Antibody designs against a Flavihumibacter tRNA_anti-like protein

The antibody Fv in this review covered a surface of strands and connecting loops, with a helix at one edge, where hydrophobic side chains lay among polar and charged ones. The target was a tRNA_anti-like protein from an unclassified Flavihumibacter, possibly a single domain of it. All structures and outcomes here were predicted by computation, and none was measured.

Target sequence: MAIAIGAGYILYEYRKLPADLTERKADFSMSAKKLAEEFHLNEALAEQNYTGKILEVSGPVKEINSEEYLMILGDSSYPVMISCALKPGGEKLILNEGTKANVVIRGVCTGYLLDVQLNNGVIINKN

Starting design: VH: DVKLVESGGGLVKLGGSLKLSCAASGFSFVLYIMSWVRQTPEKRLELVATISRHSGSSYHPDTMKGRFTISRDNAKNTLYLQMSSLKSEDTALYYCARILVGDSFVIDYWGQGTTLTVSS VL: DVVMTQTPLSLPVSLGDPASISCRSSQSVVHGNGNTYLHWYLQKPGQSPKLLIYKVSNRASGVPDKFSGSGSGTDFTLKISRVEAEDQGVYFCSQYRNKPFTFGGGTKLEIK

This is the structural model for those sequences.
Amino acid sequence: MAIAIGAGYILYEYRKLPADLTERKADFSMSAKKLAEEFHLNEALAEQNYTGKILEVSGPVKEINSEEYLMILGDSSYPVMISCALKPGGEKLILNEGTKANVVIRGVCTGYLLDVQLNNGVIINKN
Amino acid sequence: DVKLVESGGGLVKLGGSLKLSCAASGFSFVLYIMSWVRQTPEKRLELVATISRHSGSSYHPDTMKGRFTISRDNAKNTLYLQMSSLKSEDTALYYCARILVGDSFVIDYWGQGTTLTVSS
Amino acid sequence: DVVMTQTPLSLPVSLGDPASISCRSSQSVVHGNGNTYLHWYLQKPGQSPKLLIYKVSNRASGVPDKFSGSGSGTDFTLKISRVEAEDQGVYFCSQYRNKPFTFGGGTKLEIK
């Protein structure tokens, strides 16, 4: 009972764990531009490499919306953008600096639909 | 209150062209991936096109490629579908759709639709 | 293209009875991230489709708990525990795992 419940329970608890990435070690670290370029070049390979992984990415903020807890990384040199759903509270650090700030974020890659999708994002460092 | 209102449908001759519009309100339009989905007279639903938040890229199924172009104007909160070389099988009710991405990858709001009828 | 096959096409039910709708995909709709991008929509008479269930079993906001979804891999089921008049309409399954995104042919639920 415990072993069978334990295996299913571990998978169940992983899906239910609070996704506070502030203290979690990233699986990969790279520039947001490199991440965008990899997905643009070969979507299937990039999904294989990064989906479900904790990524630490750095790049300029193109857009942020505090009401929807959403941040877009990129600029005109990017072939596609990085969309990051933020953990509430993290967006407050950006609002007073405008949309051109460089940030380092940590988030879980969930996939790609015309943009790279990250969720549970936290801001690790800005400027 | 999320609202998507399509317009521009009508009766068009075979081989003709038409541009559909979708006016969006009640949400931050620029932050959402958008699609057009059509419903045939047989009630089948088909994806027509999908466009990124900043119009940098778009996707069309092979059957729509070259004849339909999705675009958007984020300053006007408006989604467009330019259609050309219209065929009888393009007769359908065309919906504007908002896509929730990130964790879900799903259409979470649909407009009321606008009807295109292609006549011979 | 991933073909989504729904059964039955027409589902007459008595008021208060349970209902069950099947959806099969021609290939897996499970993503490498562990999510299964299989969704259900309800189109009530004269209305546009509305999201009912997303990712197999999650109810959309405002959807009562009489609706439940289940399944895995390629075989999925939508259940309605007690059918009421406002549940009438056409139910569609949909997959967003493989491009192009595709829909089932629909199941028309009617009170008989």
């Amino acid at each position: 009972m415990a072993i069978a419940i334990g295996a299913g329970y571990i998978l169940y608890e992983y899906r239910k764990l609070p996704a506070d990435l502030t203290e979690r070690k990233a699986d990969f670290s790279m520039s947001a531009k490199k991440l965008a370029e990899e997905f643009h070049l070969n979507e299937a390979l990039a999904e294989q490499n990064y989906t479900g992984k904790i990524l630490e990415v750095s790049g300029p903020v193109k857009e942020i919306n505090s009401e929807e807890y959403l941040m877009i990384l990129g600029d005109s040199s990017y072939p596609v953008m990085i969309s990051c759903a933020l953990k509430p509270g993290g967006e407050k650090l950006i609002l007073n600096e405008g949309t051109k700030a460089n940030v380092v974020i940590r988030g879980v890659c969930t996939g790609y639909l015309l943009d790279v999708q990250l969720n549970n994002g936290v801001i690790i460092n800005k400027n | 209150d999320v609202k998507l209102v399509e317009s521009g449908g009508g009766l068009v001759k075979l081989g003709g062209s038409l541009k559909l519009s979708c006016a969006a309100s009640g949400f931050s339009f620029v932050l959402y991936i958008m699609s057009w989905v059509r419903q045939t007279p047989e009630k089948r639903l088909e994806l027509v096109a999908t466009i990124s938040r900043h119009s940098g890229s778009s996707y069309h199924p092979d059957t729509m490629k070259g004849r339909f172009t999705i675009s958007r104007d984020n300053a006007k909160n408006t989604l467009y579908l330019q259609m050309s070389s219209l065929k009888s099988e393009d007769t359908a009710l065309y919906y504007c759709a908002r896509i929730l991405v990130g964790d879900s990858f799903v259409i979470d709001y649909w407009g009321q639709g606008t009807t295109l009828t292609v006549s011979s | 293209d991933v073909v989504m096959t729904q059964t039955p096409l027409s589902l007459p039910v008595s008021l208060g009875d349970p209902a069950s709708i099947s959806c099969r995909s021609s290939q897996s709709v499970v993503h490498g991230n562990g999510n299964t991008y299989l969704h259900w929509y309800l189109q009530k008479p004269g209305q546009s489709p509305k999201l009912l269930i997303y990712k197999v079993s999650n109810r959309a906001s405002g959807v009562p708990d009489k609706f439940s979804g289940s399944g895995s891999g390629t075989d999925f089921t939508l259940k309605i525990s007690r059918v009421e008049a406002e549940d009438q309409g056409v139910y569609f399954c949909s997959q967003y795992r493989n491009k192009p995104f595709t829909f089932g042919g629909g199941t028309k639920l009617e009170i008989k």

Binder residues carry the prefix H: for the heavy chain or L: for the light chain, and unprefixed residues belong to the target. Numbering runs sequentially along each chain and follows no antibody scheme. Each trial was made on the working design, the best one up to that point.

Trial 1 combined H:I51V + H:I99V + H:G102L. H:Ile51 in CDR-H2 only grazed Leu114, while in CDR-H3, H:Ile99 rested on Leu113 and H:Gly102 made a backbone hydrogen bond to Thr110. No real effect on affinity was predicted, and the working design stayed. In a shifted pose, H:Leu102 met Glu13, Leu17, Thr110 and Asn119, but the hydrogen bond went and H:Val99 hardly reached Leu113. Gains and losses may have cancelled.

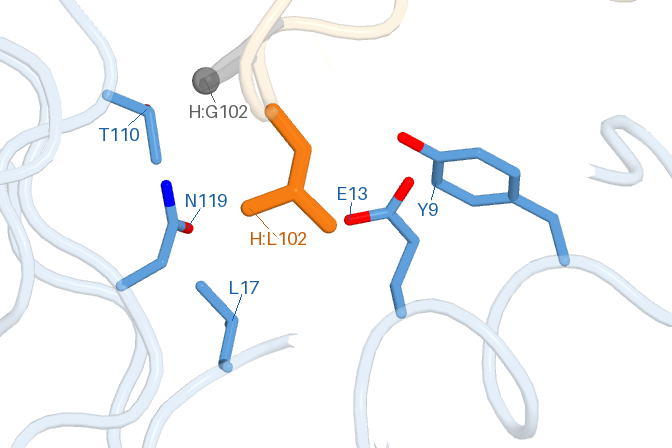
H:G102L near Tyr9, Glu13, Leu17, Thr110 and Asn119, with the old binder laid onto the new pose, the old side chain gray, the new one orange and target residues blue. Dashes in these pictures mark polar contacts in a single prediction; the text counts only contacts that most of the models share.

Trial 2 made the single mutation H:F105Y in CDR-H3, where the phenylalanine lay against Gly111 and Gln117. What it did in the model was boost binding, and this became the working design. H:Tyr105 hydrogen-bonded to the Tyr112 backbone and leaned on Tyr112 and Leu113. The pose shifted, and L:His31 gained a hydrogen bond to Glu47. Tyrosine probably suited this spot because it kept the ring while offering a hydroxyl to exposed backbone.

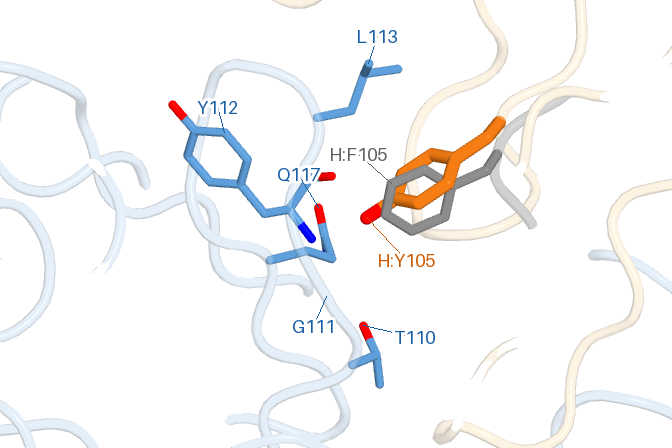
H:F105Y with Thr110, Gly111, Tyr112, Leu113 and Gln117.

Trial 3 introduced H:I51V + H:Y105W + L:H31F. H:Ile51 was marginal to the interface, H:Tyr105 held the Tyr112 backbone, and L:His31 in CDR-L1 bonded to Glu47 and touched Thr51. With these in place, predicted binding was greatly weakened. The pose moved, H:Trp105 only brushed Tyr112 and Leu113, and L:Phe31 had no stable contact. Losing both hydrogen bonds was the likely cost, though the two mutations were not separated.

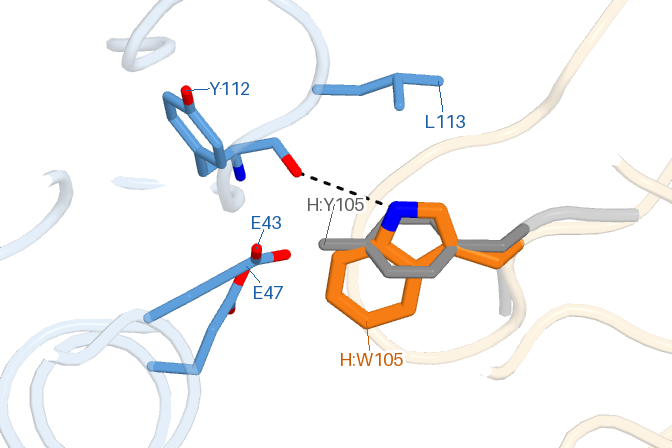
H:Y105W with Glu43, Glu47, Tyr112 and Leu113, the old binder laid onto the new pose.

Trial 4 tested H:L31N + L:H31R + L:N58E. H:Leu31 in CDR-H1 lay across Glu63, Asn65, Glu68 and Leu70, L:His31 bonded to Glu47, and L:Asn58 in CDR-L2 had no lasting contact. The expected effect on affinity was detrimental. L:Arg31 formed salt bridges with Glu43 and Glu47, but H:Asn31 kept only faint contacts, and in the shifted pose H:Arg53 lost its salt bridge to Asp115. The new charge pairs apparently could not repay those losses.

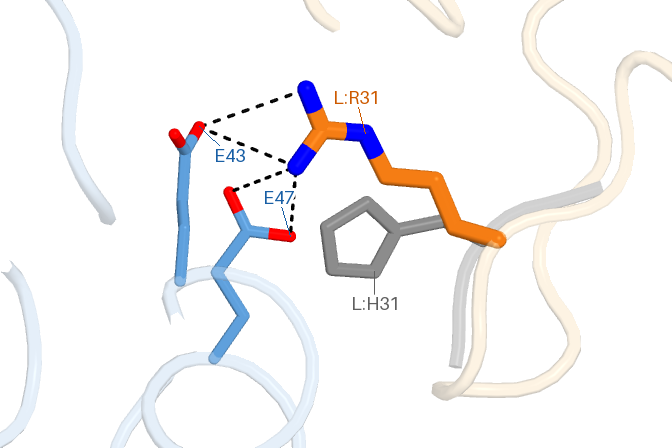
L:H31R with Glu43 and Glu47, the old binder laid onto the new pose.

Trial 5 was H:Y32H + H:I51F + L:G34N. H:Tyr32 skimmed Glu68, H:Ile51 skimmed Leu114, and L:Gly34 made no stable contact. Together the mutations reduced predicted binding. H:Phe51 remained marginal, and neither H:His32 nor L:Asn34 engaged the target. The contacts did not explain the loss.

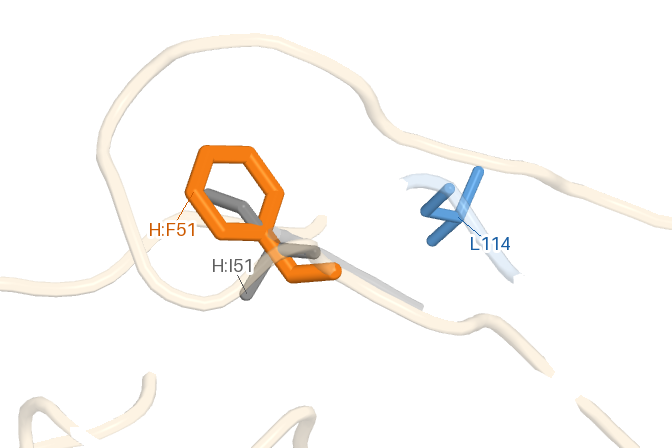
H:I51F beside Leu114.

Trial 6 introduced H:S58I + L:G32Y + L:R97E, at positions that lightly touched Leu114, Thr51 and Glu47, respectively. When these entered the working design, modelled binding was weakened. The antibody took a different pose, with L:Tyr32 against Ala44, H:Ile58 still marginal and L:Glu97 out of contact. Reversing a charge near Glu47 or adding a bulky ring may have displaced it.

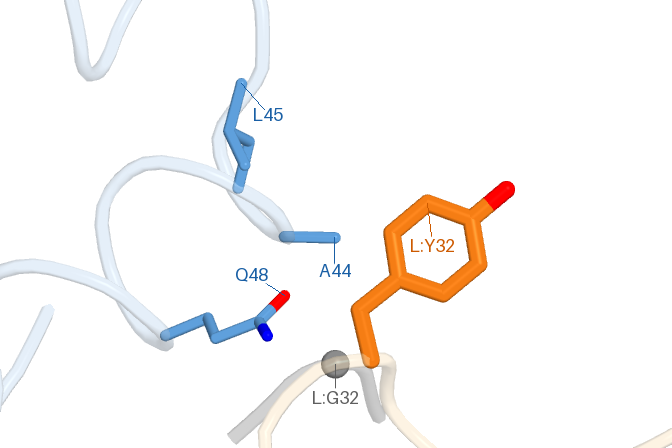
L:G32Y with Ala44, Leu45 and Gln48, the old binder laid onto the new pose.

Trial 7 combined H:V30K + H:I33L + H:S58T. In CDR-H1, H:Val30 scarcely reached Glu63 and H:Ile33 sat on Leu113, while H:Ser58 grazed Leu114. The predicted effect on affinity was beneficial, and all three were carried forward. H:Lys30 lay along Glu63 and formed a salt bridge with it, H:Leu33 kept the Leu113 contact, and H:Thr58 stayed peripheral. A long, positive side chain reaching an acid was the most visible gain, although it was not tested alone.

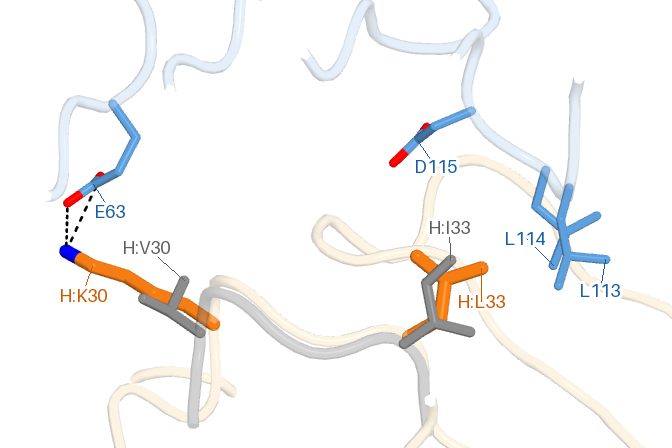
H:I33L and H:V30K with Glu63, Leu113, Leu114 and Asp115.

Trial 8 tested H:L33G + H:S57R + H:Y59K. H:Leu33 covered Leu113, and in CDR-H2, H:Ser57 lay against Leu114 while H:Tyr59 brushed it. What these did was sharply reduce predicted binding. H:Arg57 reached Glu43 and bonded to the backbone of Tyr112 and Leu113, but the pose shifted, H:Gly33 gave up Leu113 and H:Lys59 found no partner. Stripping a hydrophobic side chain from beside the two target leucines plausibly outweighed the new polar bonds.

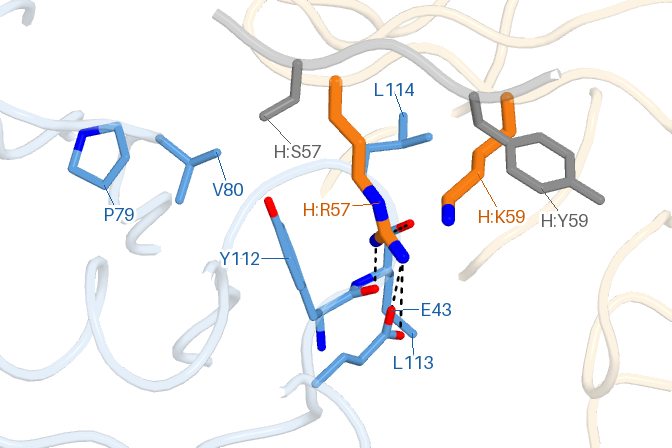
H:S57R and H:Y59K with Glu43, Pro79, Val80, Tyr112, Leu113 and Leu114.

Trial 9 was H:L31E + H:Y59T + L:G32A. H:Leu31 contacted Glu63, Asn65 and Leu70, whereas H:Tyr59 and L:Gly32 only skirted Leu114 and Thr51. With these mutations, computed binding was much weaker. The pose shifted, H:Thr59 settled on Leu114 and L:Ala32 added little. H:Glu31 lost the leucine's contacts and put a negative charge next to Glu63, so poorer packing and repulsion may both have contributed.

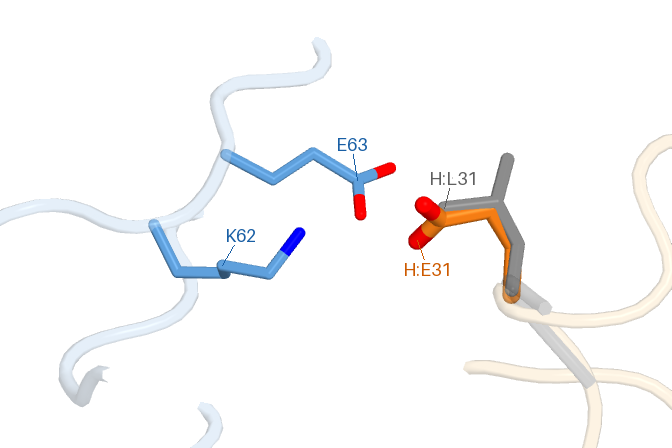
H:L31E with Lys62 and Glu63, the old binder laid onto the new pose.

Trial 10 restored three starting residues with H:K30V + H:L33I + H:Y105F. H:Lys30 had paired with Glu63, H:Leu33 had covered Leu113, and H:Tyr105 had bonded to the Tyr112 backbone. The effect on predicted affinity was detrimental. H:Ile33 still met Leu113, and H:Phe105 touched Gly111, Tyr112, Leu113 and Gln117, but the salt bridge and the hydrogen bond were gone. As in trial 2, ring packing alone seemed to be worth less than packing with a polar anchor.

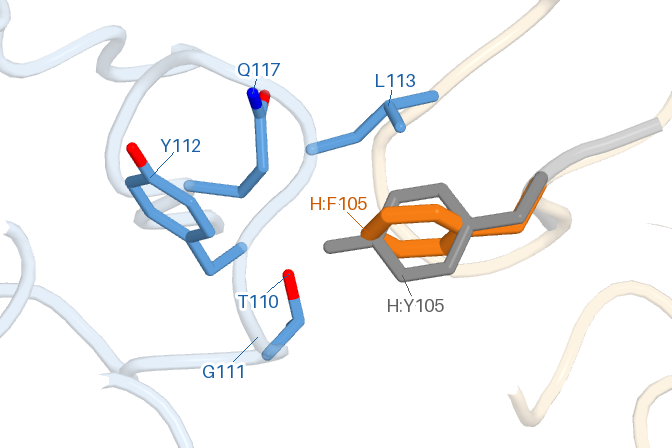
H:Y105F with Thr110, Gly111, Tyr112, Leu113 and Gln117, the old binder laid onto the new pose.

Trial 11 introduced H:L33V + H:Y105R + L:N33D. H:Leu33 rested on Leu113, H:Tyr105 engaged Tyr112 and Leu113, and L:Asn33 in CDR-L1 bonded to the Thr110 backbone. The set cut modelled binding severely. H:Val33 kept Leu113, but in a shifted pose H:Arg105 paired with Glu43 and Glu47, and L:Asp33 sat against the like-charged Glu47. Giving up both backbone bonds while adding repulsion probably accounted for the drop.

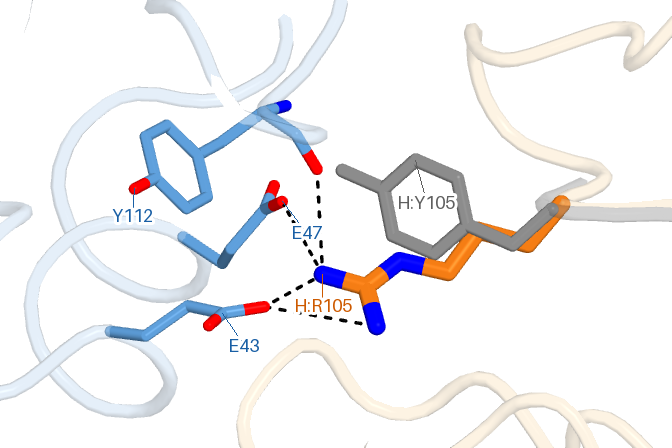
H:Y105R with Glu43, Glu47 and Tyr112, the old binder laid onto the new pose.

Trial 12 combined H:R53P + H:G56L + L:G32L. In CDR-H2, H:Arg53 touched Ile72, bonded to Ser83 and paired with Asp115, while H:Gly56 hardly reached Pro79. L:Gly32 grazed Thr51. When these were introduced, predicted binding improved, and this became the working design. H:Pro53 retained only Ile72, but H:Leu56 covered Val80 and Met81, and L:Leu32 settled on Thr51. H:Ser28 also gained hydrogen bonds to Glu68, and H:Leu31 reached Ile64. Added nonpolar burial, perhaps with a stiffer loop, appeared to outweigh the lost salt bridge, though no mutation could be credited alone.

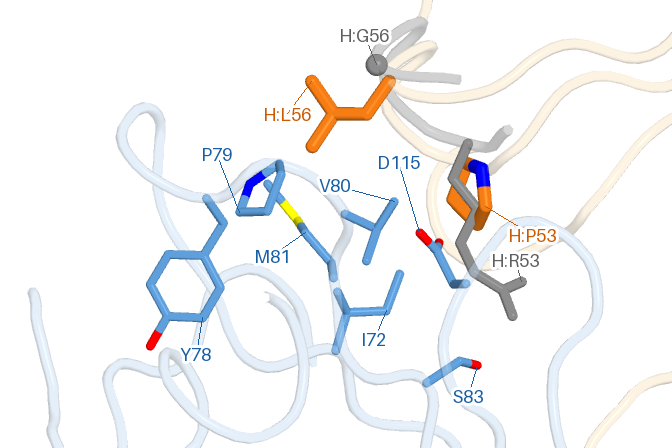
H:R53P and H:G56L with Ile72, Tyr78, Pro79, Val80, Met81, Ser83 and Asp115.

Trial 13 tested H:S28L + H:L31N + H:H54Y. H:Ser28 hydrogen-bonded to Asn65 and Glu68, and H:Leu31 spanned Glu63, Ile64, Asn65, Leu70 and Ile72. H:His54 touched Lys62 and Met81 and bonded to Glu63. The expected effect on affinity was strongly detrimental. H:Leu28 and H:Asn31 kept only glancing contacts, and H:Tyr54 lay against Lys62, Glu63 and Ile72 without the hydrogen bond. CDR-H1 had probably lost its hold, with a nonpolar residue facing polar partners and a polar one facing the hydrophobic patch.

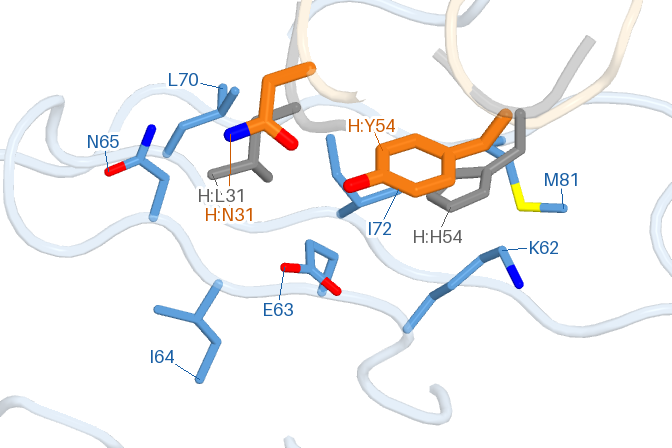
H:H54Y and H:L31N with Lys62, Glu63, Ile64, Asn65, Leu70, Ile72 and Met81.

Trial 14 was H:L31E + H:L56W + H:D103F. H:Leu31 filled the patch around Leu70, H:Leu56 covered Val80 and Met81, and H:Asp103 in CDR-H3 touched Asn119. What these did was greatly reduce predicted binding. In a shifted pose, H:Glu31 paired with Lys62, H:Trp56 moved to Ser76, Tyr78 and Pro79, and H:Phe103 met Glu68. H:Ser28 lost its hydrogen bonds. Even with a salt bridge, glutamate seemed a poor substitute for H:Leu31, although the two large rings may have shared the blame.

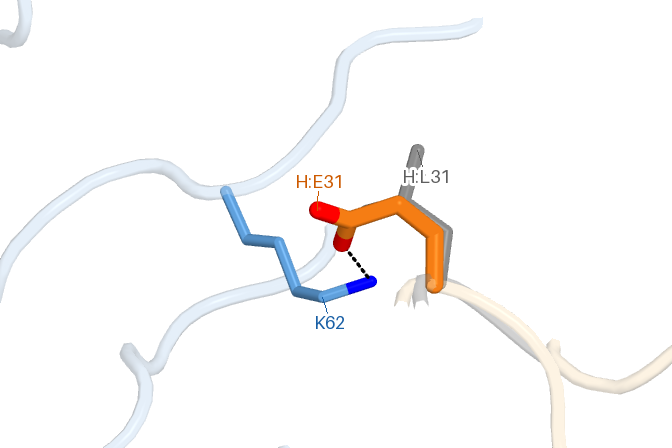
H:L31E with Lys62, the old binder laid onto the new pose.

Trial 15 introduced H:H54S + H:S55G + H:V101A. H:His54 engaged Lys62, Glu63 and Met81, H:Ser55 had no stable contact, and H:Val101 leaned on Gln117. With these mutations, predicted binding was left essentially unchanged, and the working design stayed. H:Ser54 kept only Met81, H:Ala101 grazed Leu113 and Gln117, and H:Leu56 lost Met81. These contacts evidently counted for little, or were offset by something the contacts did not show.

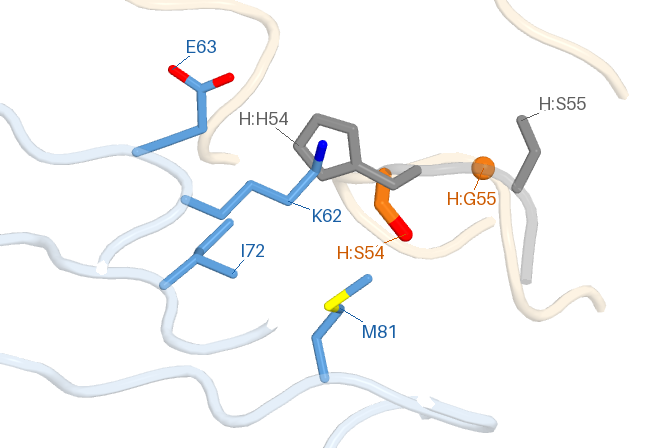
H:H54S and H:S55G with Lys62, Glu63, Ile72 and Met81.

The best design overall came from trial 12 and carried H:V30K + H:I33L + H:R53P + H:G56L + H:S58T + H:F105Y + L:G32L. It was predicted to bind far better than the starting design, with a confidently modelled interface.

Final design: VH: DVKLVESGGGLVKLGGSLKLSCAASGFSFKLYLMSWVRQTPEKRLELVATISPHSLSTYHPDTMKGRFTISRDNAKNTLYLQMSSLKSEDTALYYCARILVGDSYVIDYWGQGTTLTVSS VL: DVVMTQTPLSLPVSLGDPASISCRSSQSVVHLNGNTYLHWYLQKPGQSPKLLIYKVSNRASGVPDKFSGSGSGTDFTLKISRVEAEDQGVYFCSQYRNKPFTFGGGTKLEIK

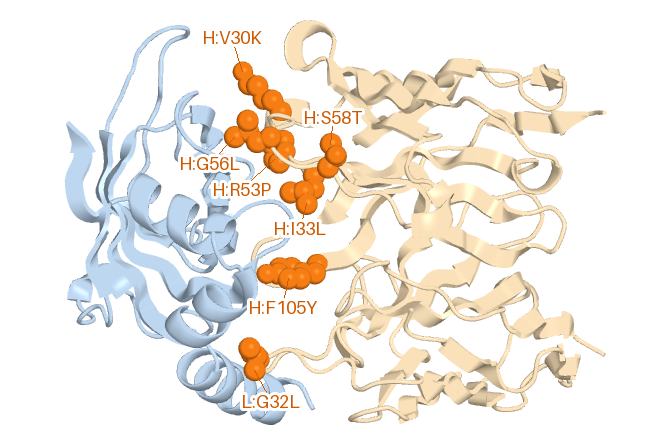
The whole final complex, with the target pale blue, the binder pale orange and the side chains that differ from the start as orange spheres.

The predictions favored nonpolar cover on three target patches: H:Leu31 on Ile64, Leu70 and Ile72; H:Leu33, helped by H:Thr50 and L:Phe101, on Leu113 and Leu114; and H:Leu56 on Val80 and Met81. Around these, they favored a positive H:Lys30 at Glu63, a small polar H:Ser28 at Asn65 and Glu68, and hydrogen bonds to the backbone around Thr110 from H:Gly102, L:Asn33 and H:Tyr105. That tyrosine, which bonded to Thr110 in the final model, was the only improvement shown in isolation. H:His54 and H:Val101 tolerated smaller residues, and the salt bridge to Asp115 was dispensable.

The models disfavored every design with a polar or acidic replacement for H:Leu31, a glycine in place of H:Leu33, a substitute for H:Tyr105, or an added acid facing Glu63 or Glu47. Arginines that reached Glu43 or Glu47 never made up for what was lost alongside them. Most of this evidence came from grouped mutations, so the predictions supported the overall pattern of hydrophobic cover with polar anchors more firmly than any single substitution.